# Mutating a minibinder against peptide deformylase

The target is peptide deformylase from Syntrophomonas wolfei: MSVYQVITVPNDILRGKALPVKEINAGVLRVLDNMRDTMYAADGVGLAAPQIGIPKRMIVVDIGENLLELINPEILKQEGNQLGSEGCLSVPGIVGRVNRAKKVLVKGLDRNGQELNFAAVDLLAKVLQHEIDHLEGILFIDKAIETRIEKL

The starting binder has 92 residues: MYLFPEERRAVKKGIKEAKEYIKKNREEAKERLRRGELIYFVEDGVDAPFKKGLIVVVGIVLNEETDELYVNMAIVKDKEEIIEAVKPKRER

Computed backbone of the complex, before any changes:
Amino acid sequence: MSVYQVITVPNDILRGKALPVKEINAGVLRVLDNMRDTMYAADGVGLAAPQIGIPKRMIVVDIGENLLELINPEILKQEGNQLGSEGCLSVPGIVGRVNRAKKVLVKGLDRNGQELNFAAVDLLAKVLQHEIDHLEGILFIDKAIETRIEKL
Amino acid sequence: MYLFPEERRAVKKGIKEAKEYIKKNREEAKERLRRGELIYFVEDGVDAPFKKGLIVVVGIVLNEETDELYVNMAIVKDKEEIIEAVKPKRER
């Protein structure tokens, strides 16, 4: 088990576009494990591979129900709106008020290479959009209608 | 992404309650949901940086195509949004 240091702004790695995973090999599976462990150690609910310095299209999400691992995730459809507060492990000390789609249809591969295709709503939809944005070099502060410094 | 402390606590509590309910009542829960009943857990008074008094809602939902129960989680600003957050969602 390895916990990585989460990369924070102003590190340019966070602004690059992540590359698709072409083959799910032992290295990719190790990155998924490291992402899971890093997310849990930071008490996060989502993490994208660029946040640990890996420029690949990989995310992990766990809002309390189950661990969700997605390789090459893609949002196929978006519906509705929800406005809420967001924070990011890569943007410490800043919170934002962000509008997200209320429902998303998402596809991607699991660790076994099996295709996942599912609808997510409300909180899960918000987290998925946040993490997938990281794969495009987009941070929540880019989309926030309001930001604030959060005292810890 | 992380959740703010009060949100995180409320979501974890609601999910725990929902999972325990499903574990004890799986088939009964499905029957209730097929009848149009709603099964959910709420915690109000949840504060976040831009809004105080939010409501965390954790609902048990039946996917009628797969006959599987799943949990939906929402953080809403008022009681009128609770029902919308726990109603079955149509695929679109």

The binder's N-terminal loop lies against target V45, G46 and G87. Its first helix faces target D43 and G64, another loop covers target V95, and its third strand meets target I63 and L123.

All structures and outcomes here are computed, not measured. Mutations are always in the binder, and each variant is compared with the baseline, the best design so far.

## 1. R8L+A74N

Problem: R8 forms a salt bridge with target D43, and A74 touches target D122. How does R8L+A74N fare?

Solution: Predicted binding is worse. N74 adds hydrogen bonds to target D122 and L123, but L8 cannot keep the salt bridge, which may matter more.

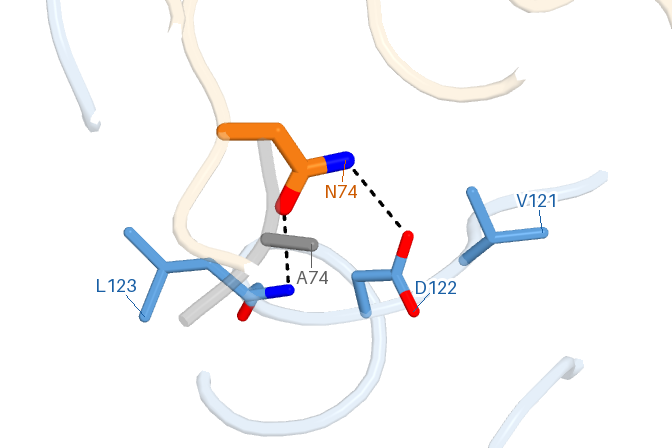
A74N beside target D122 and L123, with the old side chain gray, the new one orange and target residues blue. Dashes in these pictures mark polar contacts in a single prediction; the text counts only contacts that most of the models share.

## 2. F4Y+K89R

Problem: F4 rests on target S85, E86 and V95, while K89 grazes target V121. True or false: F4Y+K89R boosts predicted affinity.

Solution: False; it stays about level, and the baseline stands. Y4 shifts to target L152, and R89 hydrogen-bonds to the backbone of target A119. Gains and losses may cancel.

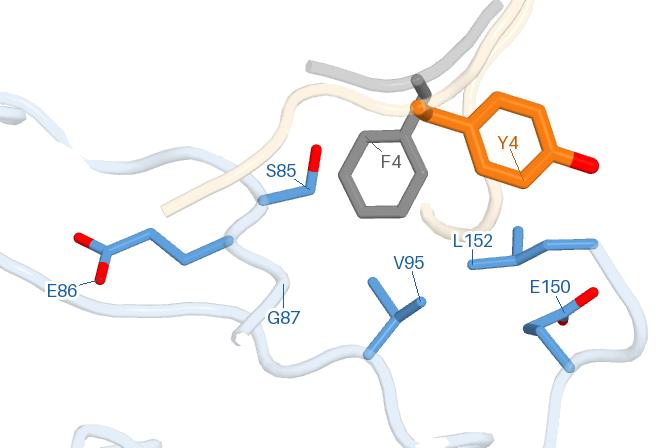
F4Y with target S85, E86, V95 and L152.

## 3. F4I

Problem: F4I replaces the same ring on target S85, E86 and V95. Does the binder become less sticky?

Solution: No, it is predicted to be slightly stickier, and F4I is kept. I4 still touches target S85 and V95, suggesting that this patch does not require a ring.

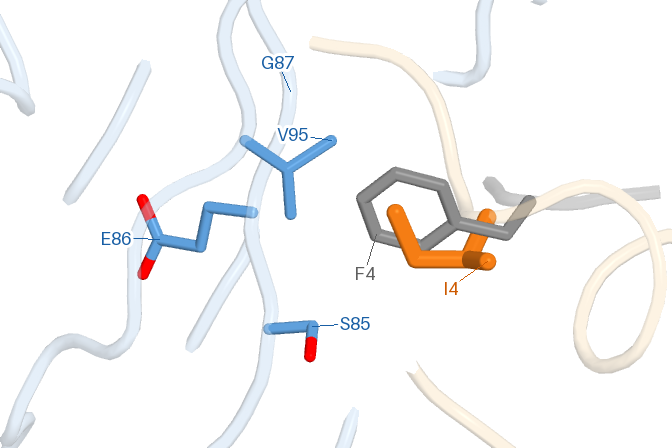
F4I with target S85, E86 and V95.

## 4. L3W+I15S+F50N+M73W

Problem: L3 touches target V45 and L123, I15 target G64, and M73 target I63 and L123. F50 spans target V95 to R97 and E146 to R148. Should L3W+I15S+F50N+M73W keep, gain or lose binding?

Solution: It is expected to lose heavily, with no reliable placement on the target. The tryptophans may crowd the interface while the polar replacements remove hydrophobic surface.

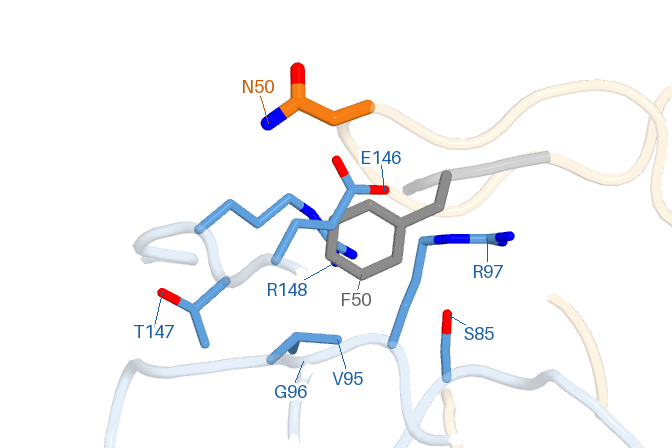
F50N with target V95, R97 and R148.

## 5. Y70N+A74K

Problem: Y70 brushes target E65, and A74 sits against target D122. How does Y70N+A74K compare with the baseline?

Solution: It fares far worse in the prediction, leaving the binding geometry uncertain. Lysine beside aspartate looks attractive, but there are no dependable contacts to explain the result.

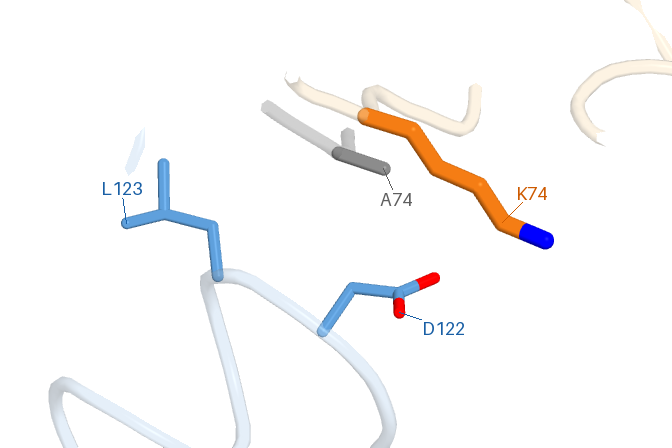
A74K with target D122 and L123.

## 6. M73V+E91R

Problem: M73 contacts target I63 and L123, and E91 skims target K103 and A119. True or false: M73V+E91R raises affinity.

Solution: True, predicted affinity rises, and both mutations carry forward. V73 retains both contacts and a backbone hydrogen bond with target L123, while R91 finds no stable partner. Valine's preference for strands may help, though its effect is not isolated.

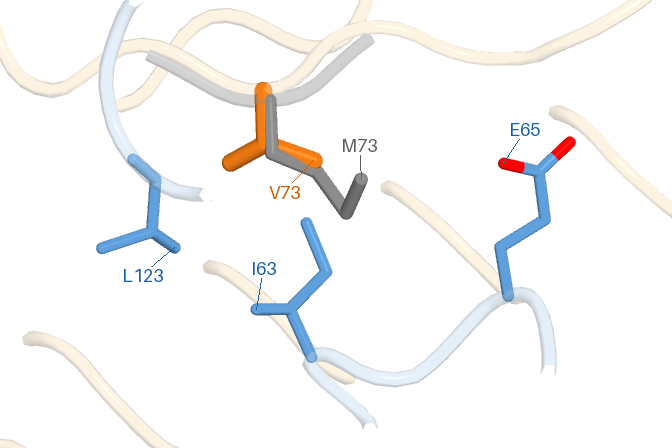
M73V with target I63, E65 and L123.

## 7. L3I+P49W+N72I+V73N

Problem: L3 and V73 both touch target L123. P49's backbone hydrogen-bonds to target R148, and N72 bonds to target D122. Is L3I+P49W+N72I+V73N less sticky?

Solution: Yes, it is predicted to be far less sticky, and no convincing complex emerges. Polar asparagine against hydrophobic target I63 and L123 is one possible cause.

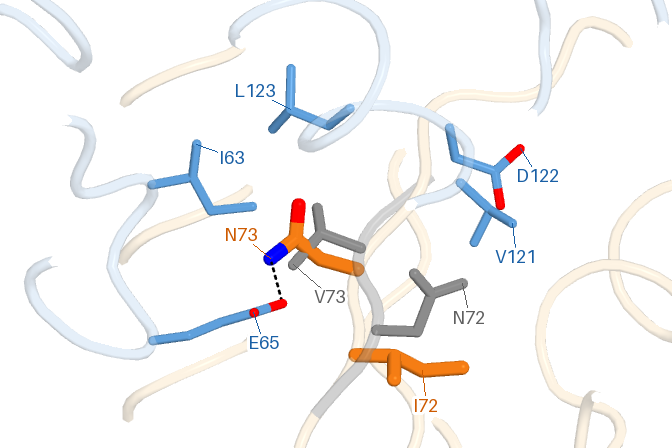
V73N+N72I with target I63, D122 and L123.

## 8. A48H

Problem: A48 only just reaches target S85. Is A48H expected to keep, gain or lose binding?

Solution: It is expected to keep it, leaving the baseline unchanged. H48 hydrogen-bonds to target S85 and touches target V95, which binder I4 releases, so one contact may simply replace another.

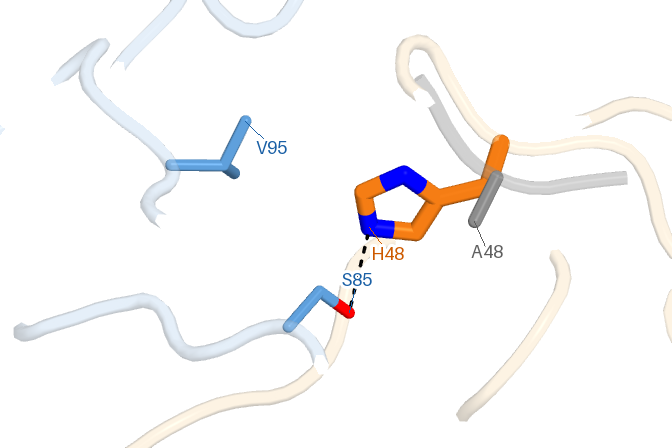
A48H with target S85 and V95.

## 9. R91W

Problem: R91 has no lasting contact with the target. How does R91W fare?

Solution: Predicted binding is about equal, so R91 stays. W91 lies across target K77, E79 and K103 to L105. The added contact brings no clear benefit, suggesting that this tail position contributes little.

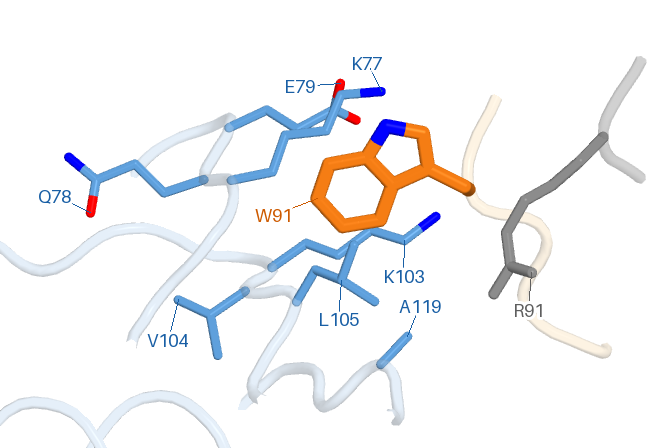
R91W with target K77, E79, K103 and L105, the old binder overlaid on the new pose.

## 10. I4V+V73W

Problem: I4 touches target V95, and V73 meets target I63 and L123. True or false: I4V+V73W boosts affinity.

Solution: False; predicted affinity falls sharply. V4 still reaches target V95, and W73 adds target V45 and G64. However, binder L3 loses target V45 and L123, and binder R8 loses its salt bridge. The bulky tryptophan probably displaces its neighbours.

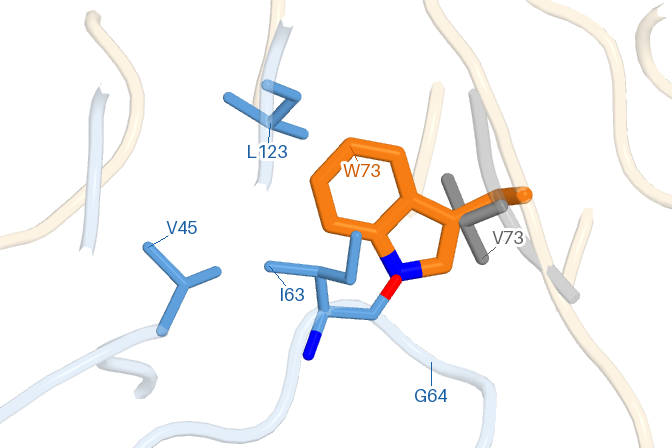
V73W with target V45, I63, G64 and L123, the old binder overlaid on the new pose.

## 11. Y2R+I4F+V71L+P88R

Problem: Y2 lies along target G87 to L89, I4 touches target V95, V71 meets target E65, and P88 has no regular partner. Does Y2R+I4F+V71L+P88R make the binder less sticky?

Solution: No, it is modelled as slightly stickier, and all four mutations join the baseline. R2 forms a salt bridge with target E150, as R88 does with target D122. F4 regains target S85 and E86, and L71 keeps target E65. The new charge pairs may help, tempered by R88's proximity to positive target K102 and the loss of binder N72's hydrogen bond.

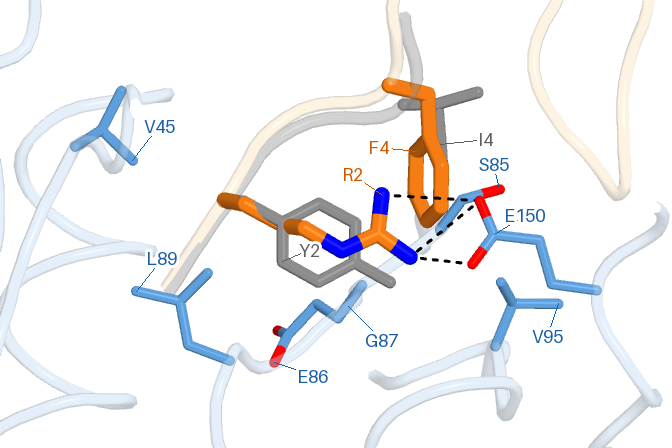
Y2R+I4F with target E86, G87, V95 and E150.

## 12. R2F+K19N+P49D+R88M

Problem: R2 and R88 pair with target E150 and D122. K19 hydrogen-bonds to the backbone of target G64 and E65, and P49 touches target V95. Should R2F+K19N+P49D+R88M keep, gain or lose binding?

Solution: A large loss is predicted. F2 and M88 still touch the target but form no salt bridges, and the shorter N19 loses contact. D49's new hydrogen bond to target S85 apparently cannot compensate.

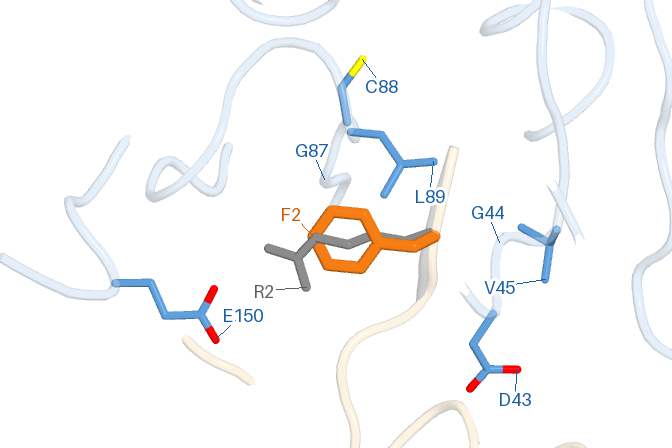
R2F with target G87, C88, L89 and E150.

## 13. I75L+R91E

Problem: I75 grazes target L123, and R91's backbone now hydrogen-bonds to target K103. How does I75L+R91E fare?

Solution: Computed binding is about the same, and neither mutation is kept. L75 settles against target L123. E91 preserves the backbone bond, which may explain why reversing the charge is tolerated.

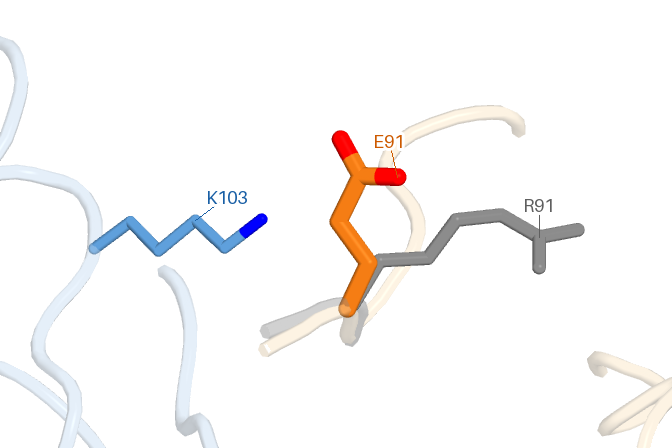
R91E with target K103.

## 14. M1L+F4R+V73R+R92H

Problem: M1 nestles among target V45, E86, K126, V127 and H130. F4 covers target V95, V73 target I63 and L123, and R92 target L105. True or false: M1L+F4R+V73R+R92H raises affinity.

Solution: False; predicted affinity drops steeply. L1 keeps most contacts, but R4 disengages and H92 makes only glancing ones. R73 gains a salt bridge with target E65 but stops packing against target L123, while binder R2 and R8 lose their salt bridges. Charges at two hydrophobic positions are a plausible cause.

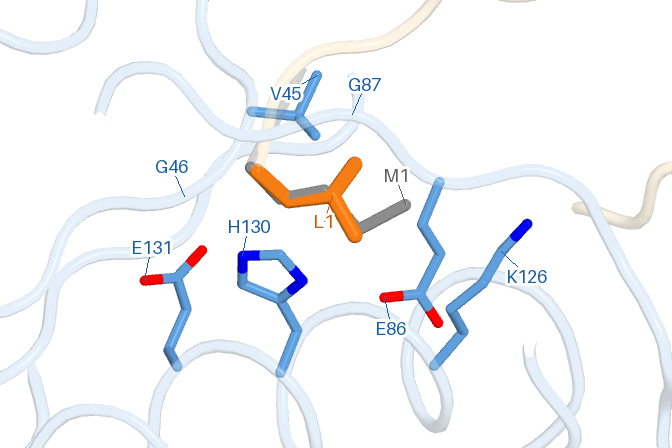
M1L with target V45, K126, H130 and E131.

## 15. P49M+V73M

Problem: P49 contacts target V95 and R148, and V73 contacts target I63 and L123. Is P49M+V73M less sticky?

Solution: Yes, far less in the prediction. Both methionines keep those contacts, though binder F4 loses target E86 and binder V11 loses target L123. The contacts hardly explain so large a drop; flexible replacements for proline and valine may hold the interface less firmly.

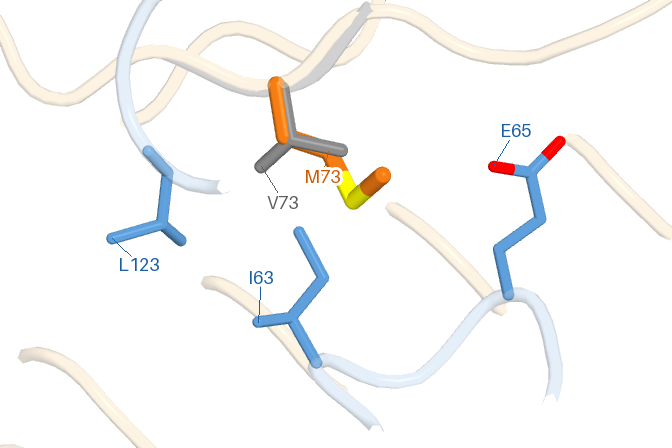
V73M with target I63, E65 and L123.

## What this target wants

The best design is variant 11, predicted to bind far better than the start. It carries Y2R+V71L+M73V+P88R+E91R, with position 4 back to phenylalanine: MRLFPEERRAVKKGIKEAKEYIKKNREEAKERLRRGELIYFVEDGVDAPFKKGLIVVVGIVLNEETDELYLNVAIVKDKEEIIEAVKRKRRR

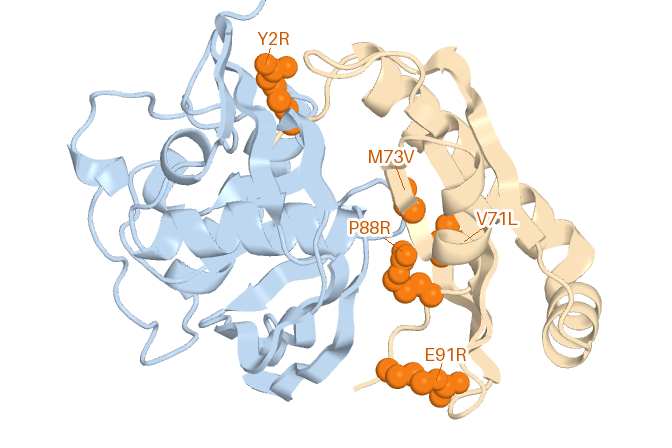
The final complex, with the target pale blue, the binder pale orange and side chains that differ from the start as orange spheres.

The predictions favor an N-terminus that hydrogen-bonds to the backbone of target V45, G46 and G87 through binder M1 and R2. Hydrophobic contacts extend this anchor: binder L3 on target V45 and L123, and phenylalanine or isoleucine at binder position 4 on target V95, alongside binder P49 and F50. Compact valine appears to suit binder position 73, against target I63 and L123.

Around these, the favored design sets positive residues against acidic ones: binder R8 and K12 at target D43, binder R2 at target E150, and binder R88 at target D122. Binder K19 reaches the target's backbone.

The predictions argue against removing those charge pairs, placing bulky or polar residues at binder position 73, or putting arginine at position 4, although this evidence comes from combined mutations. Extra contacts at binder positions 48, 75 and 91 bring little predicted gain.